# One Exposed Strand, One Greasy Groove: Mutations on a Minibinder

Picture the surface we have to cover. Along one edge runs a beta strand whose backbone still has hydrogen bonds to offer. Beside it lie helices carrying greasy and aromatic side chains, and scattered among them are acidic residues that carry negative charge. A binder here has to satisfy the backbone, bury the grease and answer the charge, all at once.

The target is a GyrI-like domain containing protein from Eubacteriales, and the binder is a minibinder of 89 residues. Everything here, structures and outcomes alike, is computed; nobody has measured binding for these designs.

Target sequence: MREGEYIVCHFEAEDFEHLVMDAVYKAHRYLFETWLPNHSMNVSPFAAERYPSHSPDTTSMEIWVKPV

Starting binder sequence: SAKITIHVARASESELIGIRALKLNEAIFPGGEPVSDEALERALEFIRKLPPPTARQIARRVEIIVRKRNSPEEAERMIAKVRKVLAAQ

Modelled complex:
């Protein structure tokens, strides 16, 4: 079975609009500008944005990155 | 309570391929600017490749973004393109 370890940044917002208009921006900034540098981690250029729920009104998302 | 949490998880490549989404913040809204036609076309190309449930979520995201950041006239034109792509699935 192929598998890999990922760093997953999970974040939430009040509603879908705030999620995609604000929270995702803040999460990307925090992950790449603060968290990864503070942990001395490099990642591949790949990043995935995932909706863990299929609900059209979901209030959470994930950013998946692959450490190198 | 925590609004951002970070953890390690395992996944197969196939799980991520099926749910990979365009990084719309970097492609469409670098710093919150109006969505360009070029950025929209990149998002539409990506939407065409997604499974329908994910395509609908990404399309809704694009519609919200263009309504917020573009003039009403441009937003309507762009939304019509998004809906046409969804209807073709």
């Amino acid at each position: 079975m192929r598998e890999g370890e990922y760093i997953v940044c999970h974040f939430e917002a009040e509603d879908f609009e705030h999620l995609v208009m604000d929270a995702v921006y803040k999460a990307h900034r925090y992950l790449f500008e603060t968290w990864l540098p503070n942990h001395s981690m490099n990642v591949s250029p790949f990043a995935a944005e995932r909706y863990p729920s299929h609900s059209p009104d979901t209030t959470s998302m994930e950013i998946w990155v692959k450490p190198v | 309570s925590a609004k951002i949490t970070i953890h390690v998880a395992r996944a197969s490549e196939s799980e991520l391929i099926g749910i990979r989404a365009l990084k719309l913040n970097e492609a469409i809204f670098p710093g919150g600017e109006p969505v360009s036609d070029e950025a929209l076309e990149r998002a539409l190309e990506f939407i065409r490749k997604l499974p329908p449930p994910t395509a609908r979520q990404i399309a809704r995201r694009v519609e919200i973004i263009v309504r917020k950041r573009n003039s009403p006239e441009e937003a309507e034109r762009m939304i019509a393109k998004v809906r046409k792509v969804l209807a073709a699935q």

In the starting model, binder strand residues T5, H7, A9 and A11 pair backbone to backbone with target H10, V8, Y6 and G4. Binder helix 4 lies across the target's helices: I64 packs on F16, E17 and M21, while R61 forms a salt bridge with E49. Between these two regions, the loop around binder I19 sits near target R50. This design is our first running best. In each round, try to guess the outcome before I give it.

## Round 1: T5->N + V8->R + R10->E + S12->N

All four mutations sit on or beside the binder's strand. T5 makes a backbone hydrogen bond with target H10, V8 packs on E5, R10 forms salt bridges with E3 and E5, and S12 packs on M1.

The predicted effect is neutral, and the running best stays. N5 keeps the backbone bond. R8 now forms a salt bridge with E5, while E10 places a negative charge near that same acid, and N12 only grazes E3. Perhaps the charge gained at 8 offsets the charge spoiled at 10.

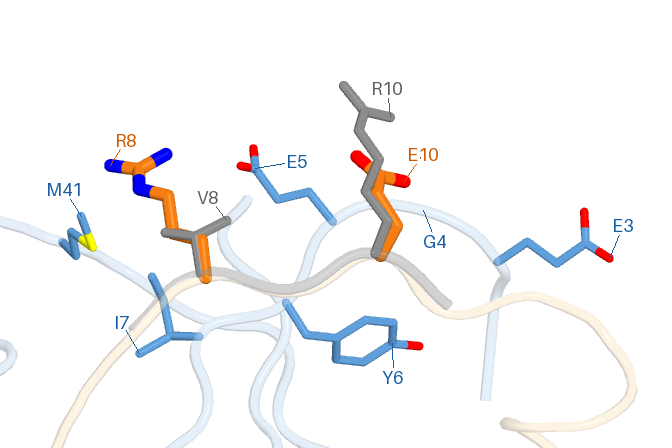
Close-up of V8->R and R10->E, with the old side chains in gray, the new ones in orange and target residues, including E3, E5 and I7, in blue. Each close-up shows one of several predicted models, with close polar atoms joined by dashes; the discussion ignores those that don't recur across predictions.

## Round 2: I19->L + R20->I + A21->P + Q57->H

Three mutations fall in the loop after helix 1, and one in helix 4. I19 packs on target R50, R20 packs on F46, and A21 has no steady contact. Q57 packs on Y51 and H54, and its side chain hydrogen-bonds to the backbone of S53 and S55.

The predicted effect is positive, so all four mutations carry forward. L19 now packs on M1, A48, R50 and W64. I20 packs on E49 and Y51 and pairs with E49 through its backbone; P21 makes only slight contact. H57 packs on Y51, P56 and T58 and keeps a bond to the backbone of S53. Wider greasy contact from the loop is a likely contributor, but the round cannot separate the four.

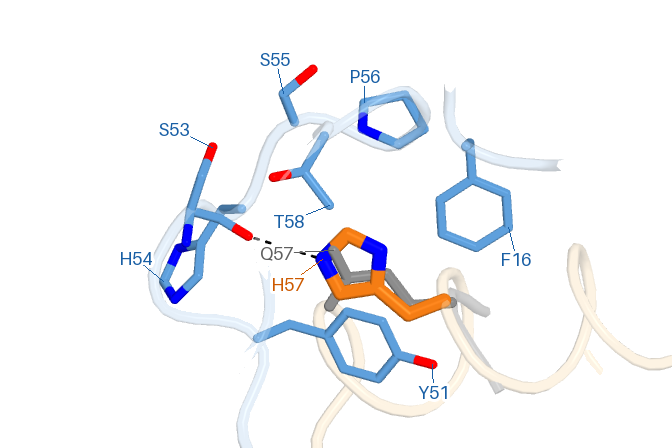
Close-up of Q57->H, with target residues including Y51, S53, S55 and P56.

## Round 3: E13->Y + L22->M + N25->R + R60->P

E13 has no steady partner. L22, in helix 2, packs on target H28 and A47 and pairs with A47 through its backbone. N25 hydrogen-bonds to E49, and R60, in helix 4, packs on F16.

The predicted effect is strongly negative, and the running best stays. Yet R25 gains a salt bridge with E49, and M22 keeps its old contacts and adds E49. Y13 just grazes E3, and P60 has only a weak touch on F16. Proline fits poorly inside a helix, so R60->P is a reasonable suspect, though not an isolated one.

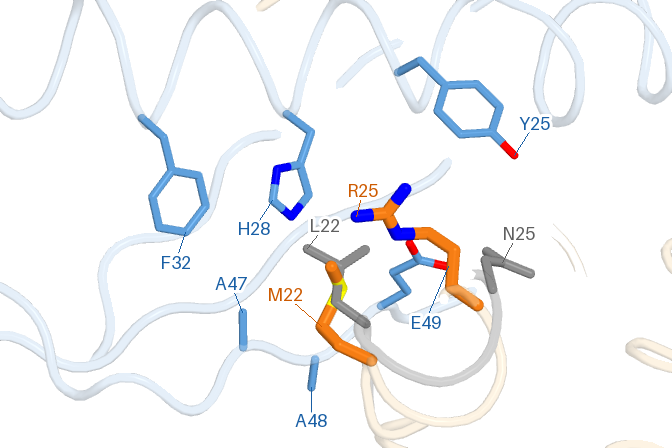
Close-up of L22->M and N25->R, with target residues including H28, A47 and E49.

## Round 4: R10->Q + L16->M + I58->Q + R61->Q

R10 packs on target G4, and L16, in helix 1, packs on M1 and E3. In helix 4, I58 makes slight contact with Y51, while R61 packs on V20 and forms a salt bridge with E49.

Again the predicted effect is strongly negative; the running best is unchanged. Q10 packs on E5, M16 still covers M1 and E3 and adds R2, and Q58 hydrogen-bonds to Y51. Q61 still packs on V20 and bonds to Y51, but it has no charge with which to answer E49. That missing charge pair may explain part of the drop.

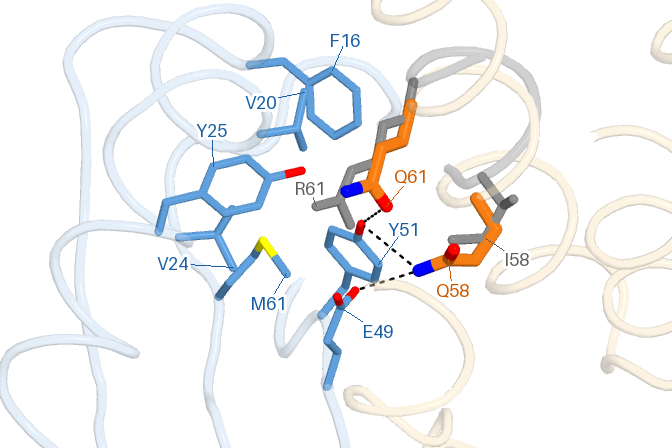
Close-up of I58->Q and R61->Q, with target residues including V20, E49 and Y51.

## Round 5: L19->E + R60->N + R61->L

L19 packs on target M1, A48, R50 and W64. R60 packs on F16, and R61 packs on V20 and pairs with E49.

The predicted effect is strongly negative, and the running best stays. The model gives no trustworthy placement of this variant on the target, so its new contacts can't be read. E19 would put a charge where a greasy side chain had been, and L61 cannot pair with E49; either could plausibly hurt.

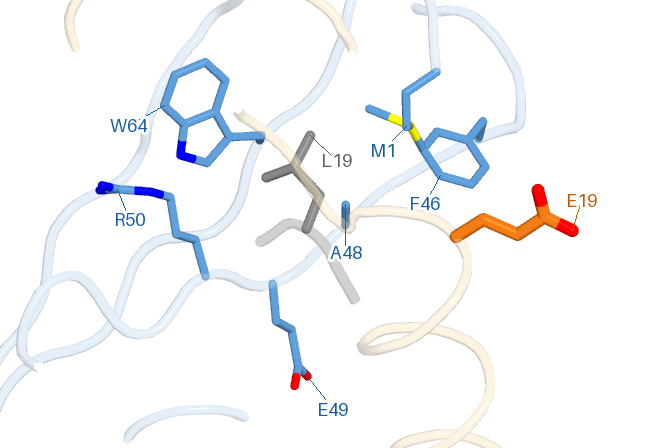
Close-up of L19->E, with the variant laid onto the earlier design's pose and target residues including M1, A48, R50 and W64.

## Round 6: T5->P + G18->N + I58->F

T5, just before the strand, makes a backbone hydrogen bond with target H10. G18, at the end of helix 1, lightly touches E49 and R50, and I58 lightly touches Y51.

The predicted effect is positive, and this variant becomes the running best. P5 keeps the bond with H10, while N18 and F58 touch the same residues as before, just as lightly. These contacts don't explain the gain, and the three mutations can't be told apart.

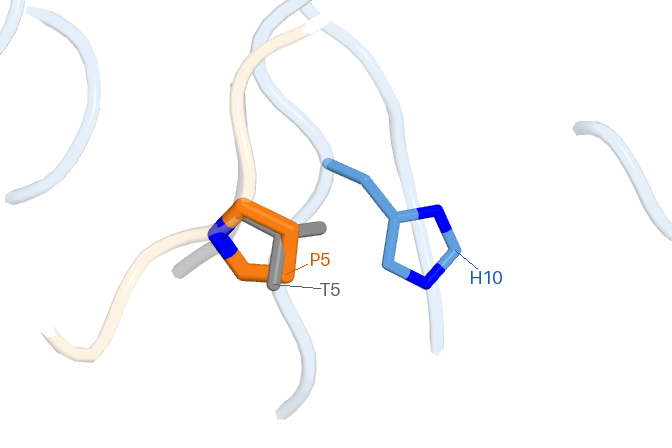
Close-up of T5->P, with target residue H10.

## Round 7: A2->S + I4->T + P21->G + R61->E

A2 sits lightly against target Y30, and I4 packs on it. P21 is close to F46, A47 and A48 without gripping them. R61 packs on V20, hydrogen-bonds to Y25 and the backbone of V20, and forms a salt bridge with E49.

The predicted effect is strongly negative, so the running best holds. Once more the model finds no reliable docked arrangement, and there are no new contacts to report. E61 would turn a positive charge facing E49 into a negative one, a likely source of repulsion, though three other mutations came with it.

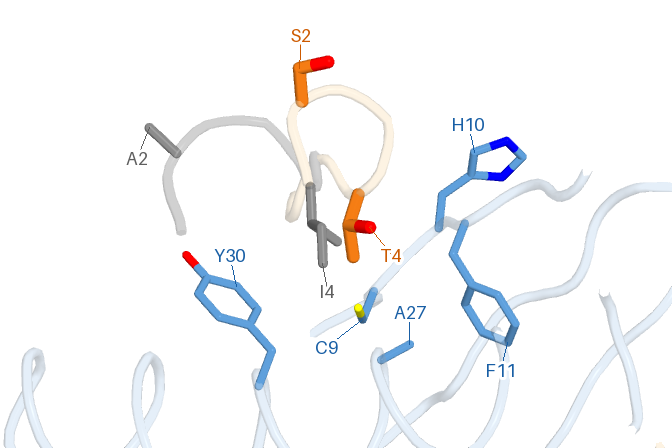
Close-up of A2->S and I4->T, with target residues including C9, A27 and Y30.

## Round 8: T54->Q

This is a single mutation in helix 4. T54 has no steady contact with the target.

The predicted effect is negative, and the running best stays. Q54 reaches Y51, but only faintly. The contacts don't say why this costs anything; what we learn is that a longer polar side chain here brings no predicted benefit.

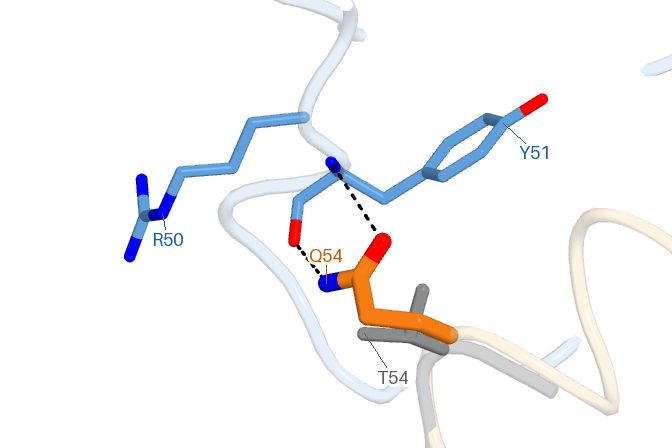
Close-up of T54->Q, with target residues R50 and Y51.

## Round 9: I65->F

Another single mutation in helix 4. I65 packs on target M21.

The predicted effect is positive, and F65 joins the running best. The new ring packs on both M21 and Y25. A larger aromatic side chain probably suits this greasy, partly aromatic patch better, and here no other mutation shares the credit.

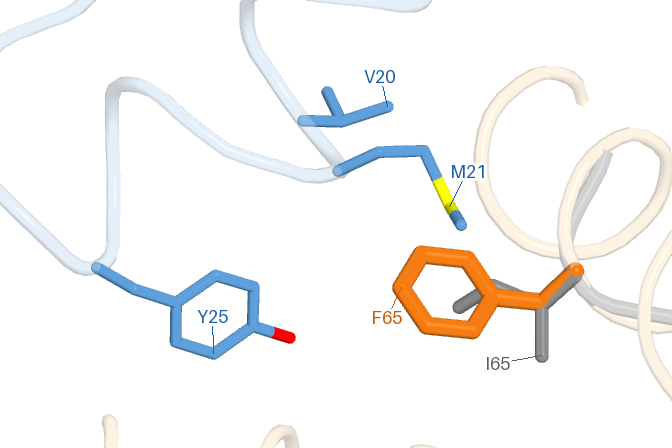
Close-up of I65->F, with target residues V20, M21 and Y25.

## Round 10: R10->K + P21->A + H57->L + F65->I

R10 packs on target G4, and P21 lightly touches A47 and A48. H57 packs on Y51, P56 and T58, with side-chain hydrogen bonds to the backbone of S53 and S55. F65 packs on M21 and Y25.

The predicted effect is strongly negative; the running best does not change. K10 and A21 make only slight contacts. L57 packs widely, adding F16 and H54, but its side chain can't hydrogen-bond. I65 is left with a weak touch on M21. The lost polar contacts at 57 and the lost ring at 65 may both contribute.

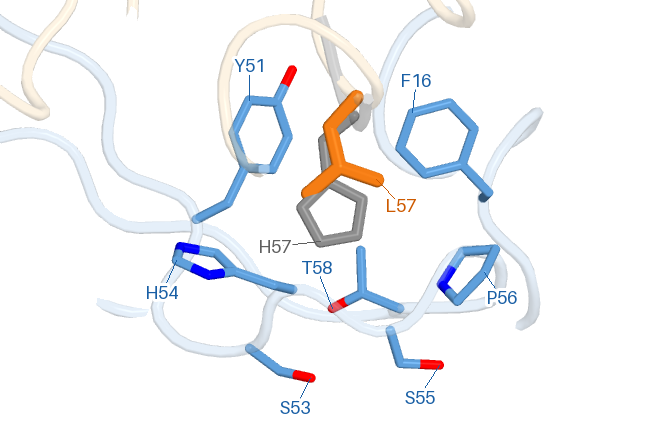
Close-up of H57->L, with target residues including F16, Y51, S53 and S55.

## Round 11: S14->E

S14 lies in helix 1 and has no steady contact with the target.

The predicted effect is neutral, and the running best stays. E14 has no steady contact either, which fits a position that faces away from the interface.

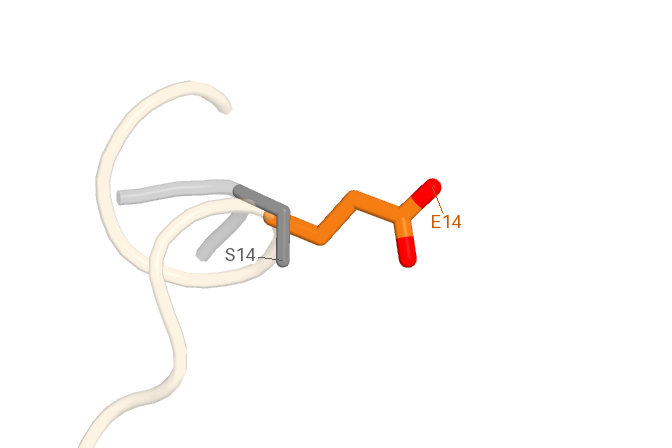
Close-up of S14->E, where no target residue is close enough to be drawn.

## Round 12: I4->V + L16->K + L19->I

I4 packs on target Y30. L16 packs on M1, R2 and E3, and L19 on M1, A48, R50 and W64.

The predicted effect is strongly negative, and the running best is kept. V4 still packs on Y30, but K16 has no steady contact, and I19 keeps only M1. The loss of greasy contact at 16 and 19 is the likely problem, with the share of each unknown.

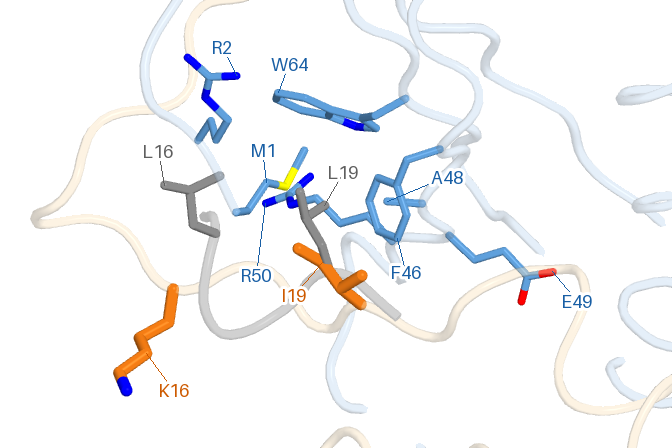
Close-up of L16->K and L19->I, with target residues including M1, A48, R50 and W64.

## Round 13: H7->S + A9->S + H57->Q

H7 and A9 pair through their backbones with target V8 and Y6, and H7 also packs on V8. H57 packs on Y51, P56 and T58, and its side chain bonds to the backbone of S53 and S55.

The predicted effect is neutral, so the running best stays. S7 and S9 keep their backbone pairing. Q57 keeps both side-chain bonds and packs on Y51 and H54. Preserving these polar contacts may be why so little changes.

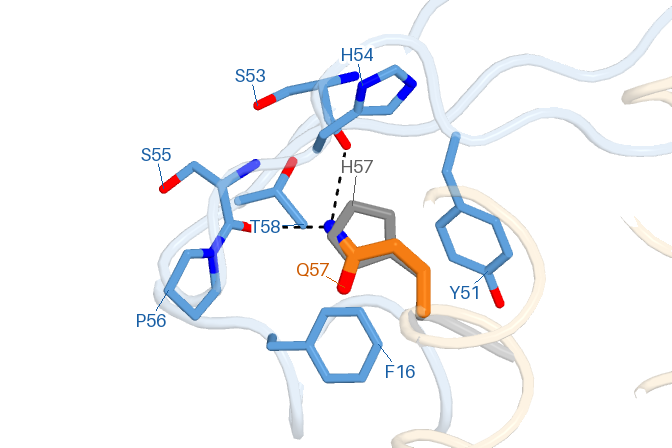
Close-up of H57->Q, with target residues including Y51, S53, H54 and S55.

## Round 14: L19->V

Position 19 is now tested alone. L19 packs on target M1, A48, R50 and W64.

The predicted effect is strongly negative, and the running best stays. V19 still packs on M1, A48 and R50, but not on W64. Valine is greasy too, only smaller, so size seems to matter here as well as greasiness.

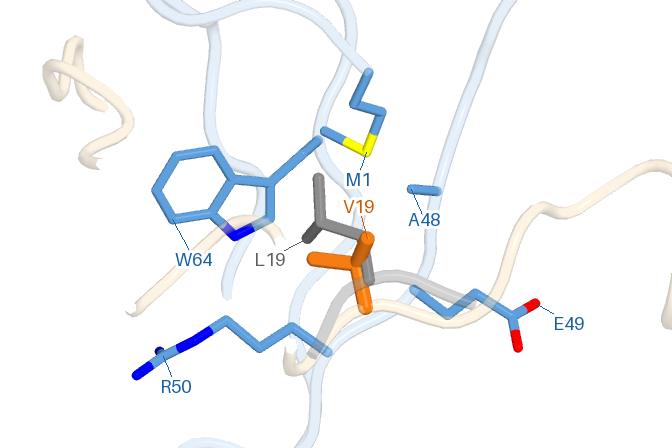
Close-up of L19->V, with target residues including M1, A48, R50 and W64.

## Round 15: A11->F

A11 sits on the strand, pairs through its backbone with target G4, and packs on Y6 and W64.

The predicted effect is negative, and the running best holds. F11 keeps all of that and adds M1, yet packing by nearby E15 on W64 disappears. The ring may simply be too bulky for this spot.

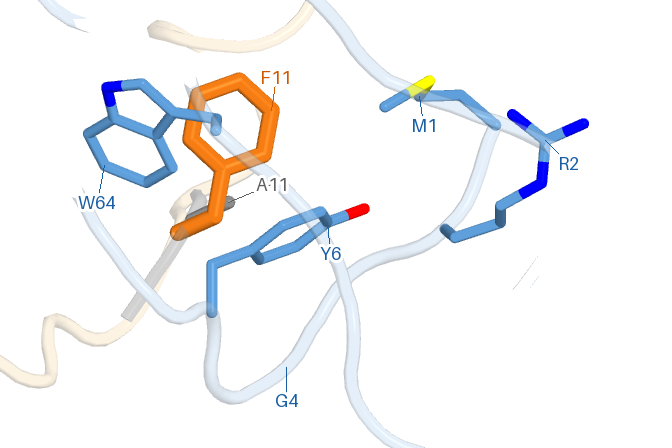
Close-up of A11->F, with target residues including M1, G4, Y6 and W64.

## Round 16: A9->L + P53->G + R60->M + K68->Y

A9 pairs through its backbone with target Y6, and P53 packs on H54. R60 packs on F16 and bonds through its side chain to the backbone of P56. K68 packs on M21 and forms a salt bridge with E17.

The predicted effect is negative, and the running best stays. L9 keeps its pairing and packs on V8 and W64. G53 has no steady contact, M60 packs on F16 and P56, and Y68 packs on M21 but cannot pair with E17. Losing that charge pair may outweigh the added grease.

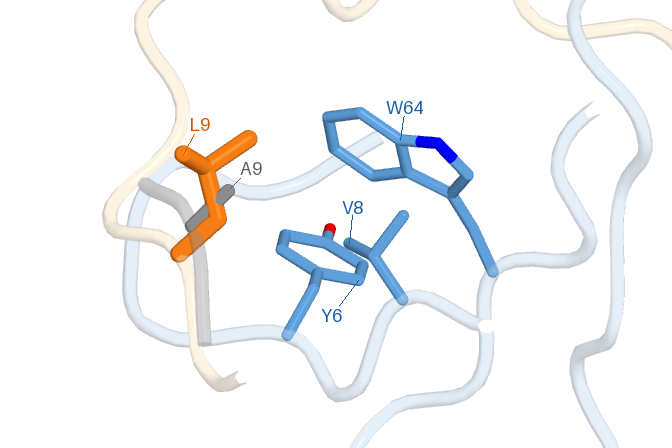
Close-up of A9->L, with target residues Y6, V8 and W64.

## The best design

The overall best is the variant from round 9, which combines the mutations of rounds 2, 6 and 9. It is predicted to be far better than the starting design, and its modelled interface is confident.

Best binder sequence: SAKIPIHVARASESELINLIPLKLNEAIFPGGEPVSDEALERALEFIRKLPPPTARHFARRVEIFVRKRNSPEEAERMIAKVRKVLAAQ

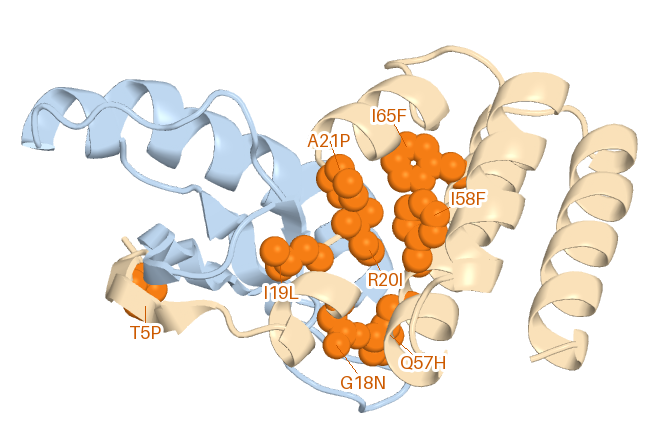
The whole final complex, with the target in pale blue, the binder in pale orange and the side chains that differ from the start as orange spheres.

## What this target wants from a binder

The predictions favor leucine at binder position 19, against target M1, A48, R50 and W64. Valine alone is strongly negative, and isoleucine and glutamate each appear in strongly negative combinations. At 65 they favor phenylalanine over isoleucine, facing M21 and Y25.

At 61, keep a positive charge facing E49: glutamine, leucine and glutamate all appear in strongly negative rounds, though never alone. At 57, favor a side chain that can hydrogen-bond to the backbone of S53 and S55. Histidine and glutamine both manage it; leucine cannot, and its round fares badly. K68, paired with E17, and a greasy residue at 16 also look worth keeping, on less certain evidence.

Along the strand, the backbone pairing does much of the visible work. Positions 7 and 9 tolerate serine together, while 11 favors small alanine over phenylalanine.

What should you avoid? Charge at 19, negative charge at 61, and proline at 60, the last two with the caution due to mixed rounds. And don't judge a mutation by added contacts alone: F11 gains one and is still predicted to be worse.